Side-chain replacements in a minibinder against H-NS

The target is an H-NS histone family protein from Gammaproteobacteria.

Target sequence: MSDNFSHLALHELADLVEKAEKALADKKKSERKNIINQIKELADSIGVTITITEGGKPASSRKGSKVAAKYKNPQNPQQTWTGRGVKPRWLAELLNQGNHLDHFKI

Starting binder sequence: SPEEDIALLKTLAARLARAVNEMAAMADRLEARLDEEEEESEEVRDQRRYLADLVREVDFLVEVHEAMERQIRRMERALRRARAQ

Folding the sequences together gives this model.
């Protein structure tokens, strides 16, 4: 996508940001519902009745899924990035200095 | 004013970045969980379709955010040139 967004009024950009925030809230709500249903199905399969409130408890029965970082700043190992989303500022600055993204791959 | 427009756009870009990165984290977690599934049940297939949609949404919004950052830089340069005169 080129610079076509330079024609959007600030009001239109604000509306788009608000829509993105609402879409995020909807996806979080849907994700919580799926997790609660999975817990209820597991409890039923083992004959245990559990009560779950959607706002009160952390879910603890996850698989051991961990998201691995794909990029790391060699000079500050706590600065990492999974490769998805907005590039972190540490990486954007290094890329602006002429470094290639592949240089930071783990 | 140009200064107020730049400040608003920076605020909008920061809000968008936060939302996009939360959606990206959701996509990352879902992908990691699905990569551990050995069976392709109907539920797994549905979640892979949801993941594909979520990834497309994240990618589009990342491009919007990058365009906003470019616009901020253009406006800052223009303001500096106007003040130098």
């Amino acid at each position: 996508m080129s610079d076509n967004f330079s024609h959007l009024a600030l009001h239109e950009l604000a509306d788009l940001v608000e829509k993105a925030e609402k879409a995020l809230a909807d996806k979080k709500k849907s994700e919580r519902k799926n997790i609660i249903n999975q817990i209820k199905e597991l409890a039923d399969s083992i004959g245990v009745t559990i009560t779950i409130t959607e706002g009160g408890k952390p879910a603890s029965s996850r698989k051991g899924s961990k998201v691995a970082a794909k990029y790391k700043n060699p000079q500050n190992p706590q600065q990492t990035w999974t490769g998805r989303g907005v590039k972190p500022r540490w990486l954007a600055e290094l890329l602006n200095q002429g470094n290639h993204l592949d240089h930071f791959k783990i | 004013s140009p200064e107020e427009d730049i400040a608003l756009l920076k605020t909008l870009a920061a809000r968008l970045a936060r939302a996009v990165n939360e959606m990206a984290a959701m996509a990352d977690r879902l992908e990691a969980r699905l990569d551990e599934e050995e069976e392709e049940s109907e539920e797994v297939r549905d979640q892979r379709r949801y993941l594909a949609d979520l990834v497309r949404e994240v990618d589009f919004l990342v491009e919007v955010h990058e365009a906003m950052e470019r616009q901020i830089r253009r406006m800052e340069r223009a303001l500096r040139r106007a003040r130098a005169q």

All structures and effects on binding described here come from calculation, and none has been measured.

1. Q: What do A32N in helix 1 and Q71R in helix 2 do to the starting binder?
A: They give a predicted gain. Binder Q71 only grazes target S6, whereas the longer R71 hydrogen-bonds to the backbone of target L8. Binder position 32 stays in marginal contact with target V67, and binder M23 adds packing against target A20 and A23. The new hydrogen bond is a plausible cause, though the replacements are not tested separately. Both are kept in the parent, the best design so far, on which new candidates are built.

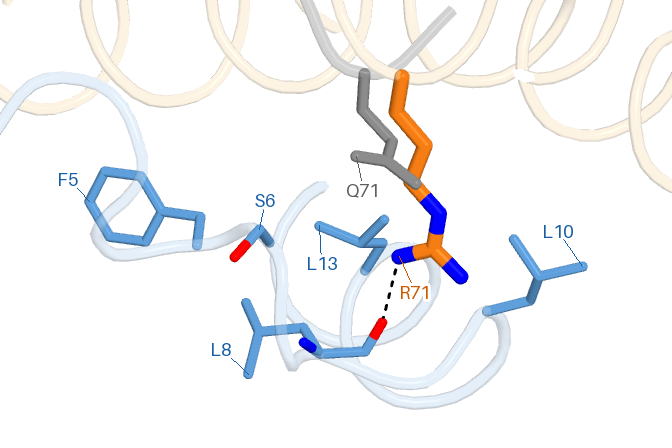
Q71R beside target F5, S6 and L8, with the old side chain in gray, the new one in orange and target residues in blue. Throughout, dashed lines are the polar contacts of just the one model drawn; some don't hold up in repeat predictions, and the text doesn't count them.

2. Q: How does the parent respond to D5E in helix 1 and F60L in helix 2?
A: The pair is predicted to be tolerated. Either acid at binder position 5 rests against target L10, and binder L60 meets target F5 as the phenylalanine does. Binder E63 also reaches that target ring. Preserving charge at one site and hydrophobicity at the other seems sufficient, but with no advantage the parent stays.

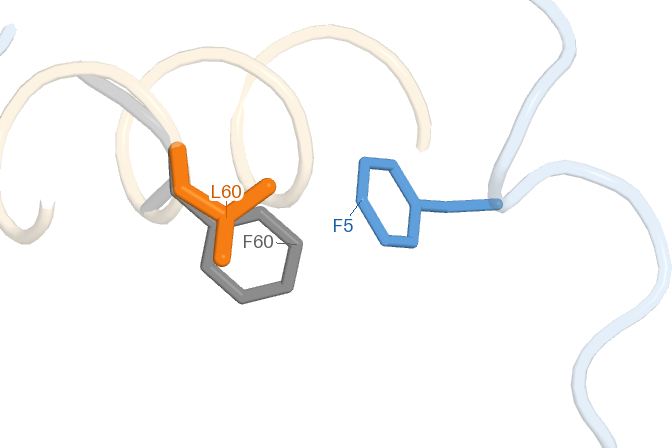
F60L next to target F5.

3. Q: What follows from D5T and R15E, both in helix 1?
A: A large predicted loss follows, and neither is kept. In the parent, binder D5 touches target L10, while binder R15 lies against target V17 and forms a salt bridge with target E21. The candidate cannot be placed reliably on the target. Repulsion between the new glutamate and target E21 is a reasonable inference, although D5T may contribute.

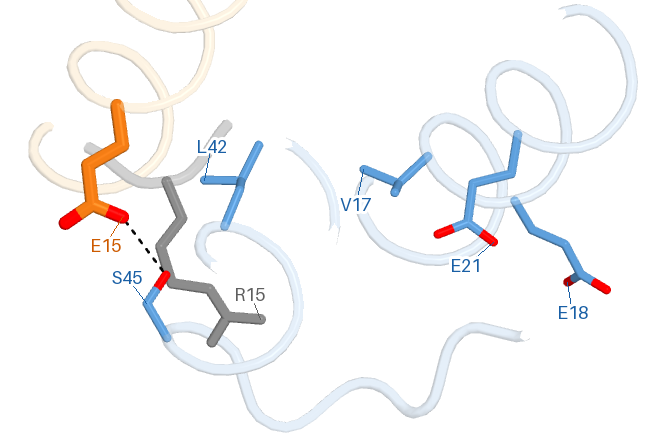
R15E with target V17, E18 and E21.

4. Q: What happens with N21W and D28N in helix 1?
A: The calculation favors them. Binder N28 trades the aspartate's salt bridge with target R84 for a hydrogen bond, while still bonding to target T82 and touching target V67. Binder W21 loses the asparagine's hydrogen bond to the target V86 backbone and finds no lasting partner, but neighboring V20 gains contact with target G85. These exchanges do not clearly explain the gain. Both replacements pass into the parent.

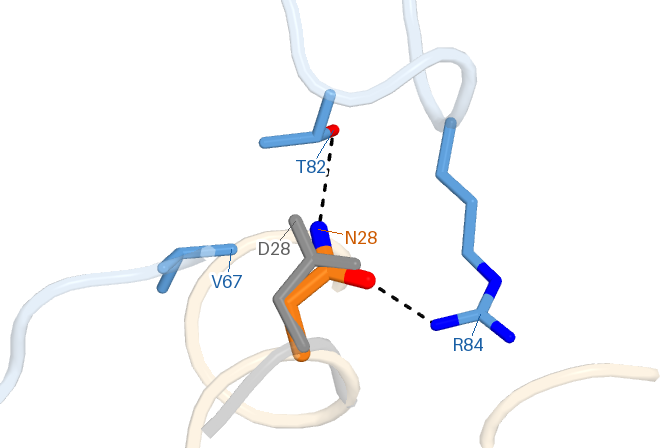
D28N among target V67, T82 and R84.

5. Q: How do A17M and N28H in helix 1 fare?
A: The prediction is essentially unchanged, so the parent stands. Binder M17 loses the alanine's faint contact with target V86, and binder H28 keeps none of the asparagine's contacts with target V67, T82 and R84. Binder V20 and A24 also let go of the target's R84–V86 loop. The contacts do not explain why this costs so little.

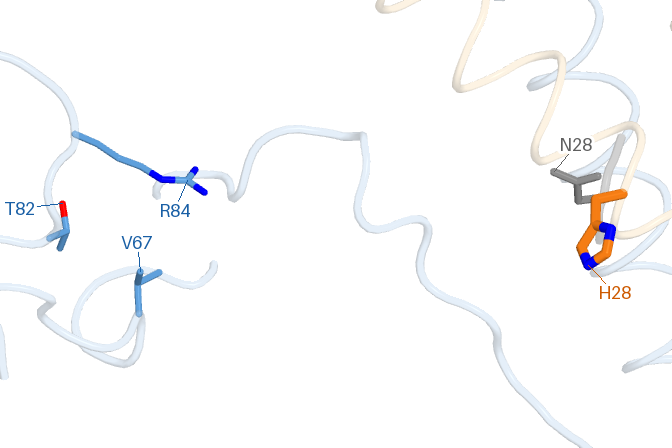
N28H with target V67, T82 and R84.

6. Q: What is the effect of E22V in helix 1 together with R71E in helix 2?
A: The pair is predicted to be severely damaging and is dropped. In the parent, binder E22 touches target L24 and pairs with target K28, and binder R71 hydrogen-bonds to the backbone of target F5, S6 and L8. No dependable arrangement emerges for the candidate. Valine cannot form a salt bridge, and a carboxylate cannot donate hydrogen bonds to backbone carbonyls, so either change could be responsible.

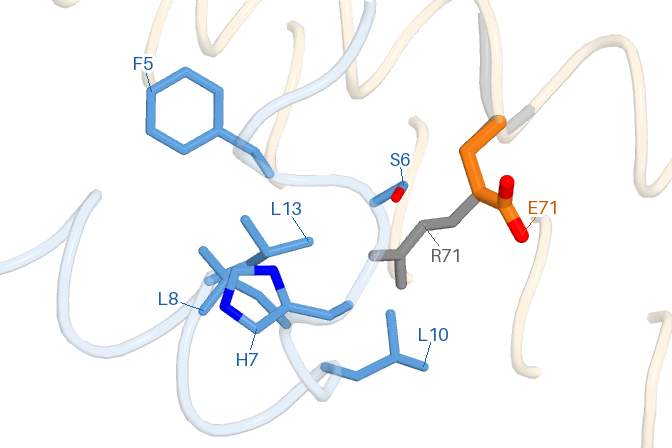
R71E near target F5, S6 and L8, with the candidate laid onto the parent's pose.

7. Q: What comes of N28L in helix 1 and M68W in helix 2?
A: The calculation strongly disfavors them, and the parent is retained. Leucine cannot reproduce the hydrogen bonds from binder N28 to target T82 and R84, and tryptophan may be too bulky where the flexible binder M68 meets target L13. Candidate 5 loses those same bonds without penalty, so their absence alone seems insufficient. The candidate's placement is too uncertain to settle the cause.

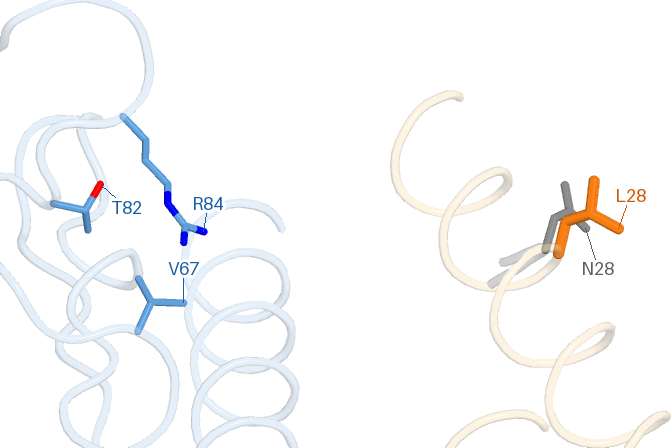
N28L beside target V67, T82 and R84.

8. Q: How does a candidate with M26I in helix 1 and L61F in helix 2 compare?
A: It is predicted to be advantageous. Binder I26 keeps the methionine's packing against target K27, K28 and E31, while the larger binder F61 covers target K19 as well as A20. Binder A19 gains contact with target A20 and E21, and binder Y50 with target K27, although binder L12, R15 and M23 shed some packing. The pair may improve the fit along this target helix, and both are carried forward.

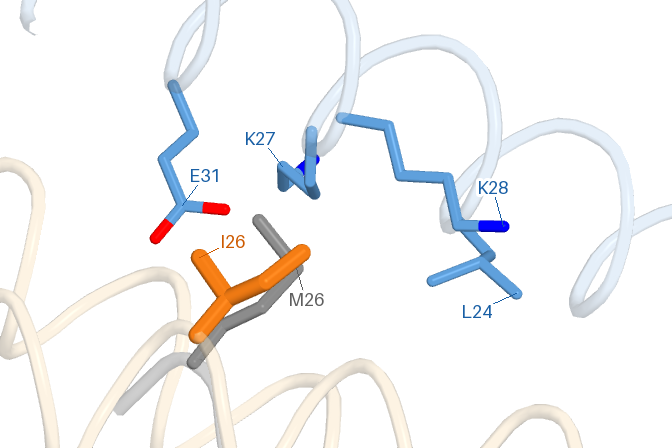
M26I against target L24, K27, K28 and E31.

9. Q: What do R15N and N28I in helix 1 bring?
A: They bring a predicted loss and are discarded. The short binder N15 only brushes target V17 and E21, without the arginine's salt bridge. Binder I28 gives up the contacts with target V67, T82 and R84, and nearby packing on target R84 and G85 also disappears. A branched, nonpolar side chain may suit that polar site poorly, but this candidate cannot separate the two effects.

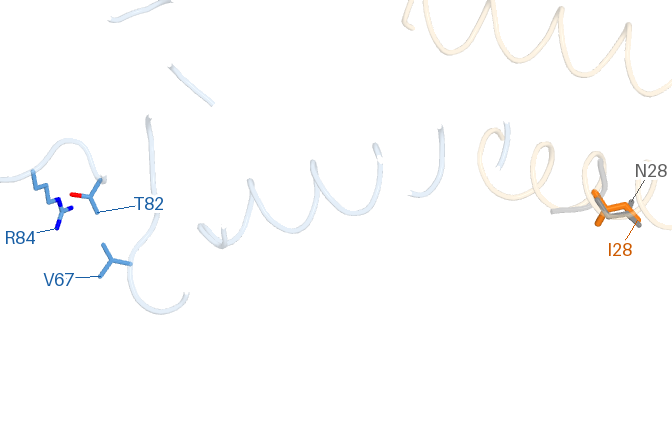
N28I near target V67, T82 and R84.

10. Q: What if helix 2 takes two arginines, E63R and V64R?
A: The candidate is disfavored by the calculation and set aside. Binder R63 loses the glutamate's contact with target M1. Binder R64 still lies against target F5 and L16, but brings a charge to a hydrophobic patch, which is probably costly. Farther away, binder V20, A24 and N28 lose packing on target G85, R84 and V67, respectively.

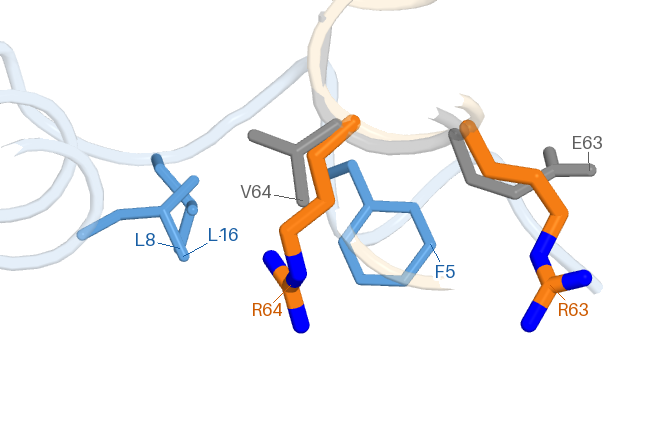
V64R and E63R with target F5, L8 and L16, with the parent laid onto the candidate's pose.

11. Q: What is the result of M23Y in helix 1 and V55W in helix 2?
A: The result is a predicted loss, leaving the parent in place. Binder Y23 adds target K27 to the methionine's contacts with target A23 and L24, and binder W55 meets target R84 as valine does. However, binder A19 separates from target A20 and E21, and binder A24 from target R84. The larger rings may hold these small alanines away from the surface.

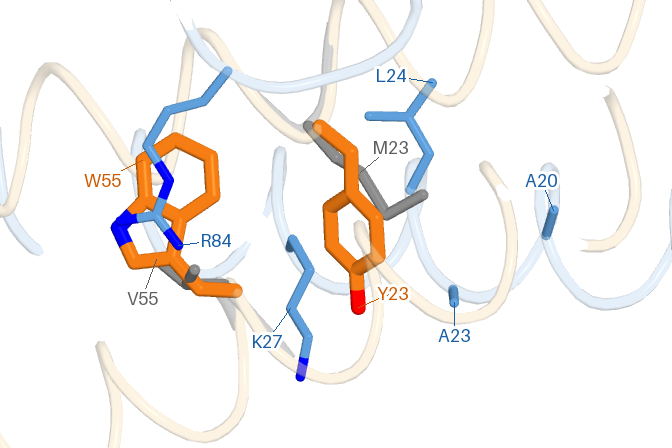
M23Y and V55W with target A23, L24, K27 and R84.

12. Q: How do V62L and E63N in helix 2 turn out?
A: They are predicted to be neutral and are not adopted. Binder L62 loses the valine's packing on target G85 and V86, and binder N63 leaves target M1 for a glancing contact with target F5. Binder A19, V20 and A24 lose some packing too. The thinner interface offers no explanation for the unchanged outcome.

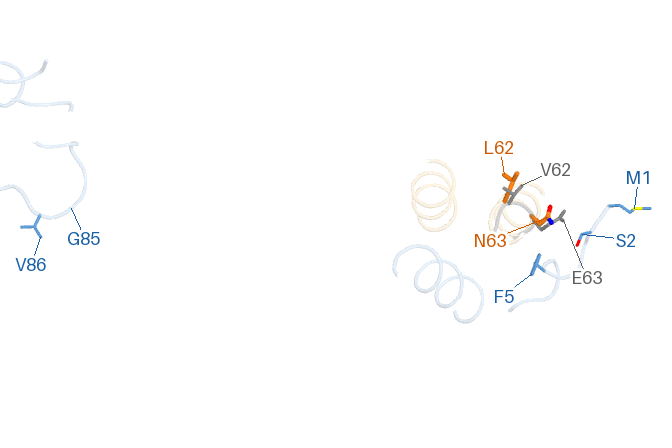
V62L and E63N with target M1, F5, G85 and V86.

13. Q: What happens when N28D restores the original aspartate in helix 1, alongside E63R in helix 2?
A: The calculation shows no clear preference, and the parent remains. Binder D28 regains the salt bridge with target R84 and keeps its contacts with target T82 and V67. Binder R63 leaves target M1 to pair with target D3, while binder R70 loses its hydrogen bond to the target S2 backbone. Added salt bridges need not bring a net benefit. The tolerance of E63R here also points toward V64R as the problem in candidate 10.

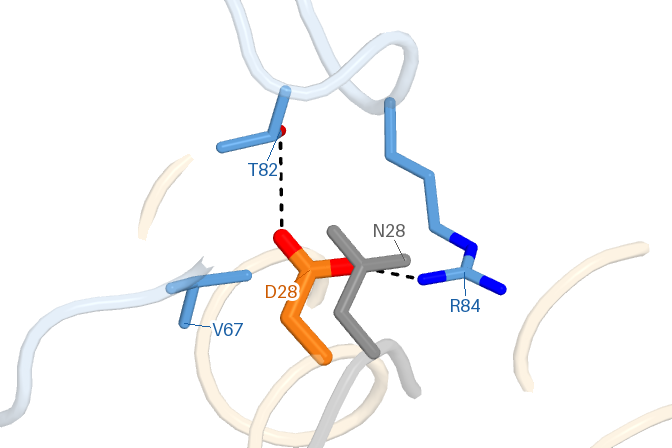
N28D among target V67, T82 and R84.

14. Q: What about M23F in helix 1 with E63V in helix 2?
A: This pair is predicted to be damaging and is not kept. Binder F23 reaches target K27 in addition to A23 and L24, and binder V63 contacts target F5 instead of M1. Although binder L12 and R15 gain packing, binder E57 loses its salt bridge to target K27, and binder A19 again parts from target A20 and E21. The resemblance to candidate 11 suggests that a ring at position 23 disturbs its neighbors.

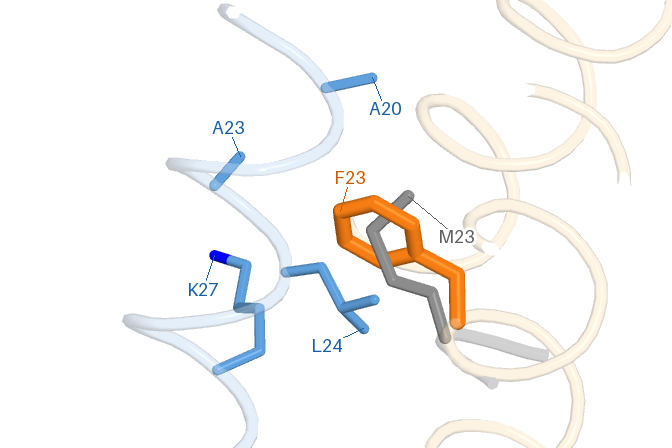
M23F beside target A20, A23, L24 and K27.

15. Q: How does the calculation treat Q47A and E57F in helix 2?
A: It predicts a large loss, so the parent stays. Binder Q47 only skims target N34, whereas binder E57 forms a salt bridge with target K27. The candidate has no trustworthy bound arrangement to inspect. Exchanging the lysine's acidic partner for a bulky, uncharged ring seems the likelier cause, though Q47A cannot be excluded.

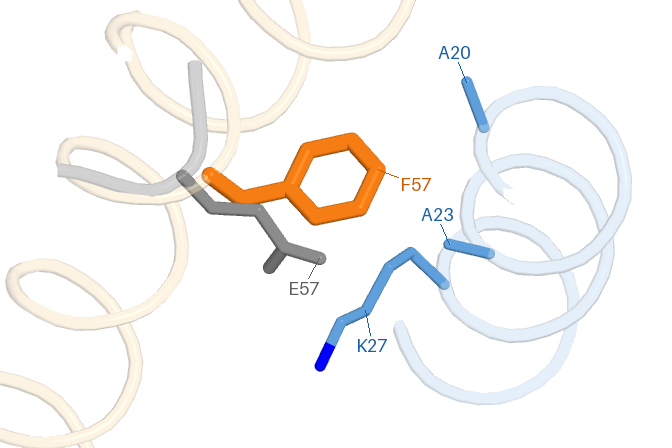
E57F with target A20, A23 and K27.

16. Q: What changes with R15N and R33H in helix 1?
A: Little changes: they are predicted to be tolerated, and the parent is kept. Binder N15 loses the salt bridge to target E21, and binder H33 loses the one to target E31, merely grazing target Q38. Binder A19 also slips off target E21. These bridges appear dispensable, perhaps because water competes for the charges. That makes N28I the stronger suspect in candidate 9.

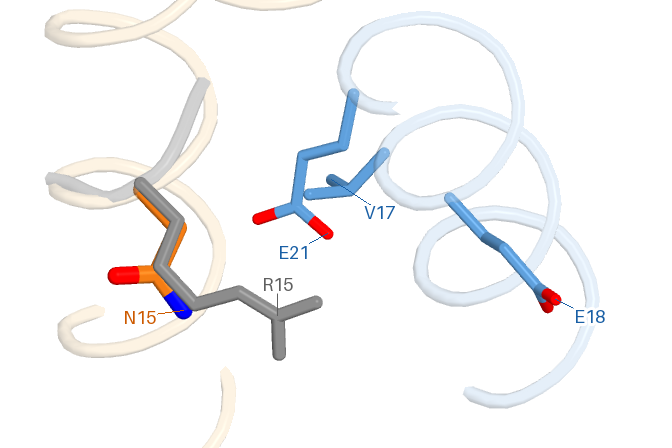
R15N near target V17, E18 and E21.

17. Q: Where do R29V in helix 1 and F61L in helix 2 lead?
A: They lead to a predicted loss and are dropped. Binder R29 pairs with target E31 and rests on target V67, both of which valine scarcely reaches. Binder L61 keeps target A20 but loses target K19. Several shifts from candidate 8 reverse, with binder A19 losing packing and binder L12, R15 and M23 regaining it. This suggests that F61 influences how the helices sit, although either replacement could cause the loss.

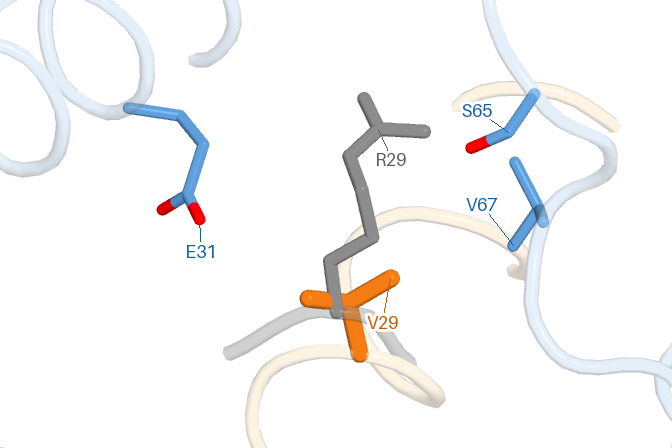
R29V with target E31, S65 and V67.

18. Q: How do E22W in helix 1 and R71Y in helix 2 compare with the parent?
A: They are disfavored by the calculation, and neither is carried forward. Binder W22 lies against target L24 and K28 but cannot form the glutamate's salt bridge. Binder Y71 touches target L13 in place of the arginine's hydrogen bonds to the backbone of target S6 and L8. Aromatic packing apparently fails to make up for the polar interactions at one or both sites.

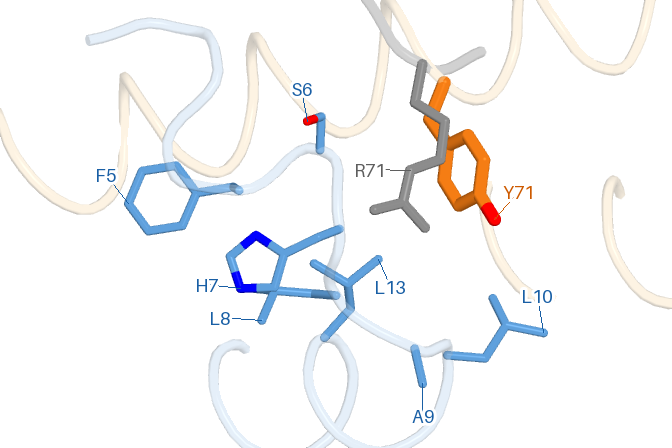
R71Y beside target S6, L8 and L13.

19. Q: What do E63K and V64A in helix 2 do?
A: They give neither a predicted gain nor a loss, and the parent stands. Binder K63 leaves target M1 and only brushes target F5. Binder A64 keeps target F5 but no longer reaches target L16, which binder F61 now contacts, possibly in compensation. Set beside candidate 10, this suggests that position 64 accepts a smaller nonpolar residue more readily than a long, charged one.

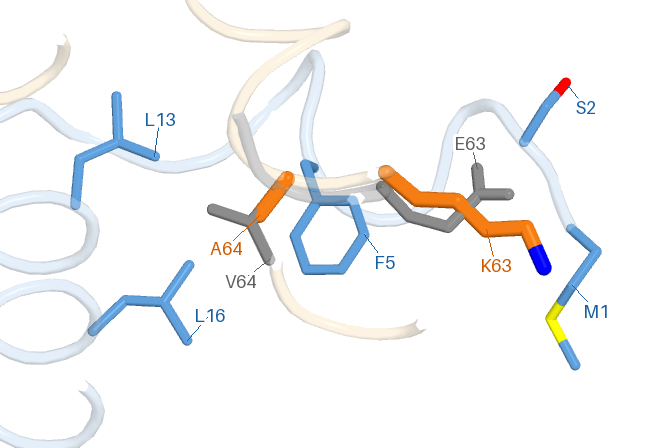
V64A and E63K with target M1, F5 and L16.

The best design overall is candidate 8, which carries N21W, M26I, D28N, A32N, L61F and Q71R. It shows a large predicted gain over the starting binder, and its interface is modelled with confidence.

Final binder sequence: SPEEDIALLKTLAARLARAVWEMAAIANRLENRLDEEEEESEEVRDQRRYLADLVREVDFFVEVHEAMERRIRRMERALRRARAQ

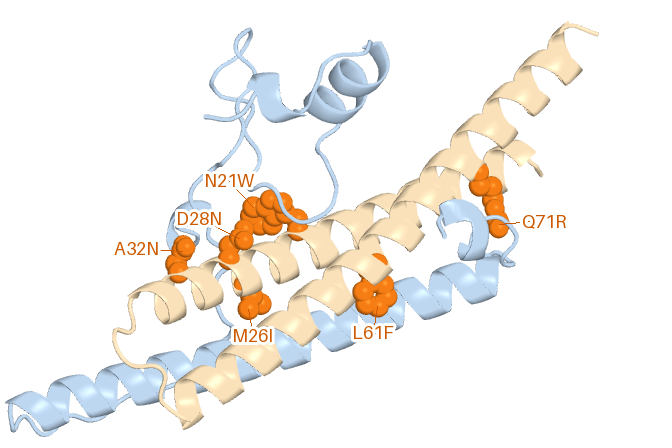
The whole final complex, with the target in pale blue, the binder in pale orange and the side chains that differ from the start as orange spheres.

What does this target want from a binder? The predictions favor a closely fitting, largely nonpolar face along its helices. Binder L8, L9, L12, L16 and M68 cover target L10, L13, A14 and V17, while binder A19, M23, I26 and F61 continue along target K19 to E31. Binder positions 60 and 64 meet target F5 and L16, where smaller nonpolar residues are tolerated.

Around that face, the predictions favor arginine at binder position 71 for the backbone of target S6 and L8, glutamates at 22 and 57 for target K28 and K27, and arginine at 29 for target E31. At binder position 28, asparagine or aspartate bonds to target T82 and R84, and histidine is tolerated. Binder position 63 accepts varied polar side chains, and the salt bridges from 15 and 33 appear optional.

The disfavored candidates suggest avoiding acids at binder positions 15 and 71, aromatic rings at 22, 23, 57 and 71, tryptophan at 68, leucine or isoleucine at 28, and arginine at 64. Because every candidate changes two residues, each of these single-position preferences remains an inference.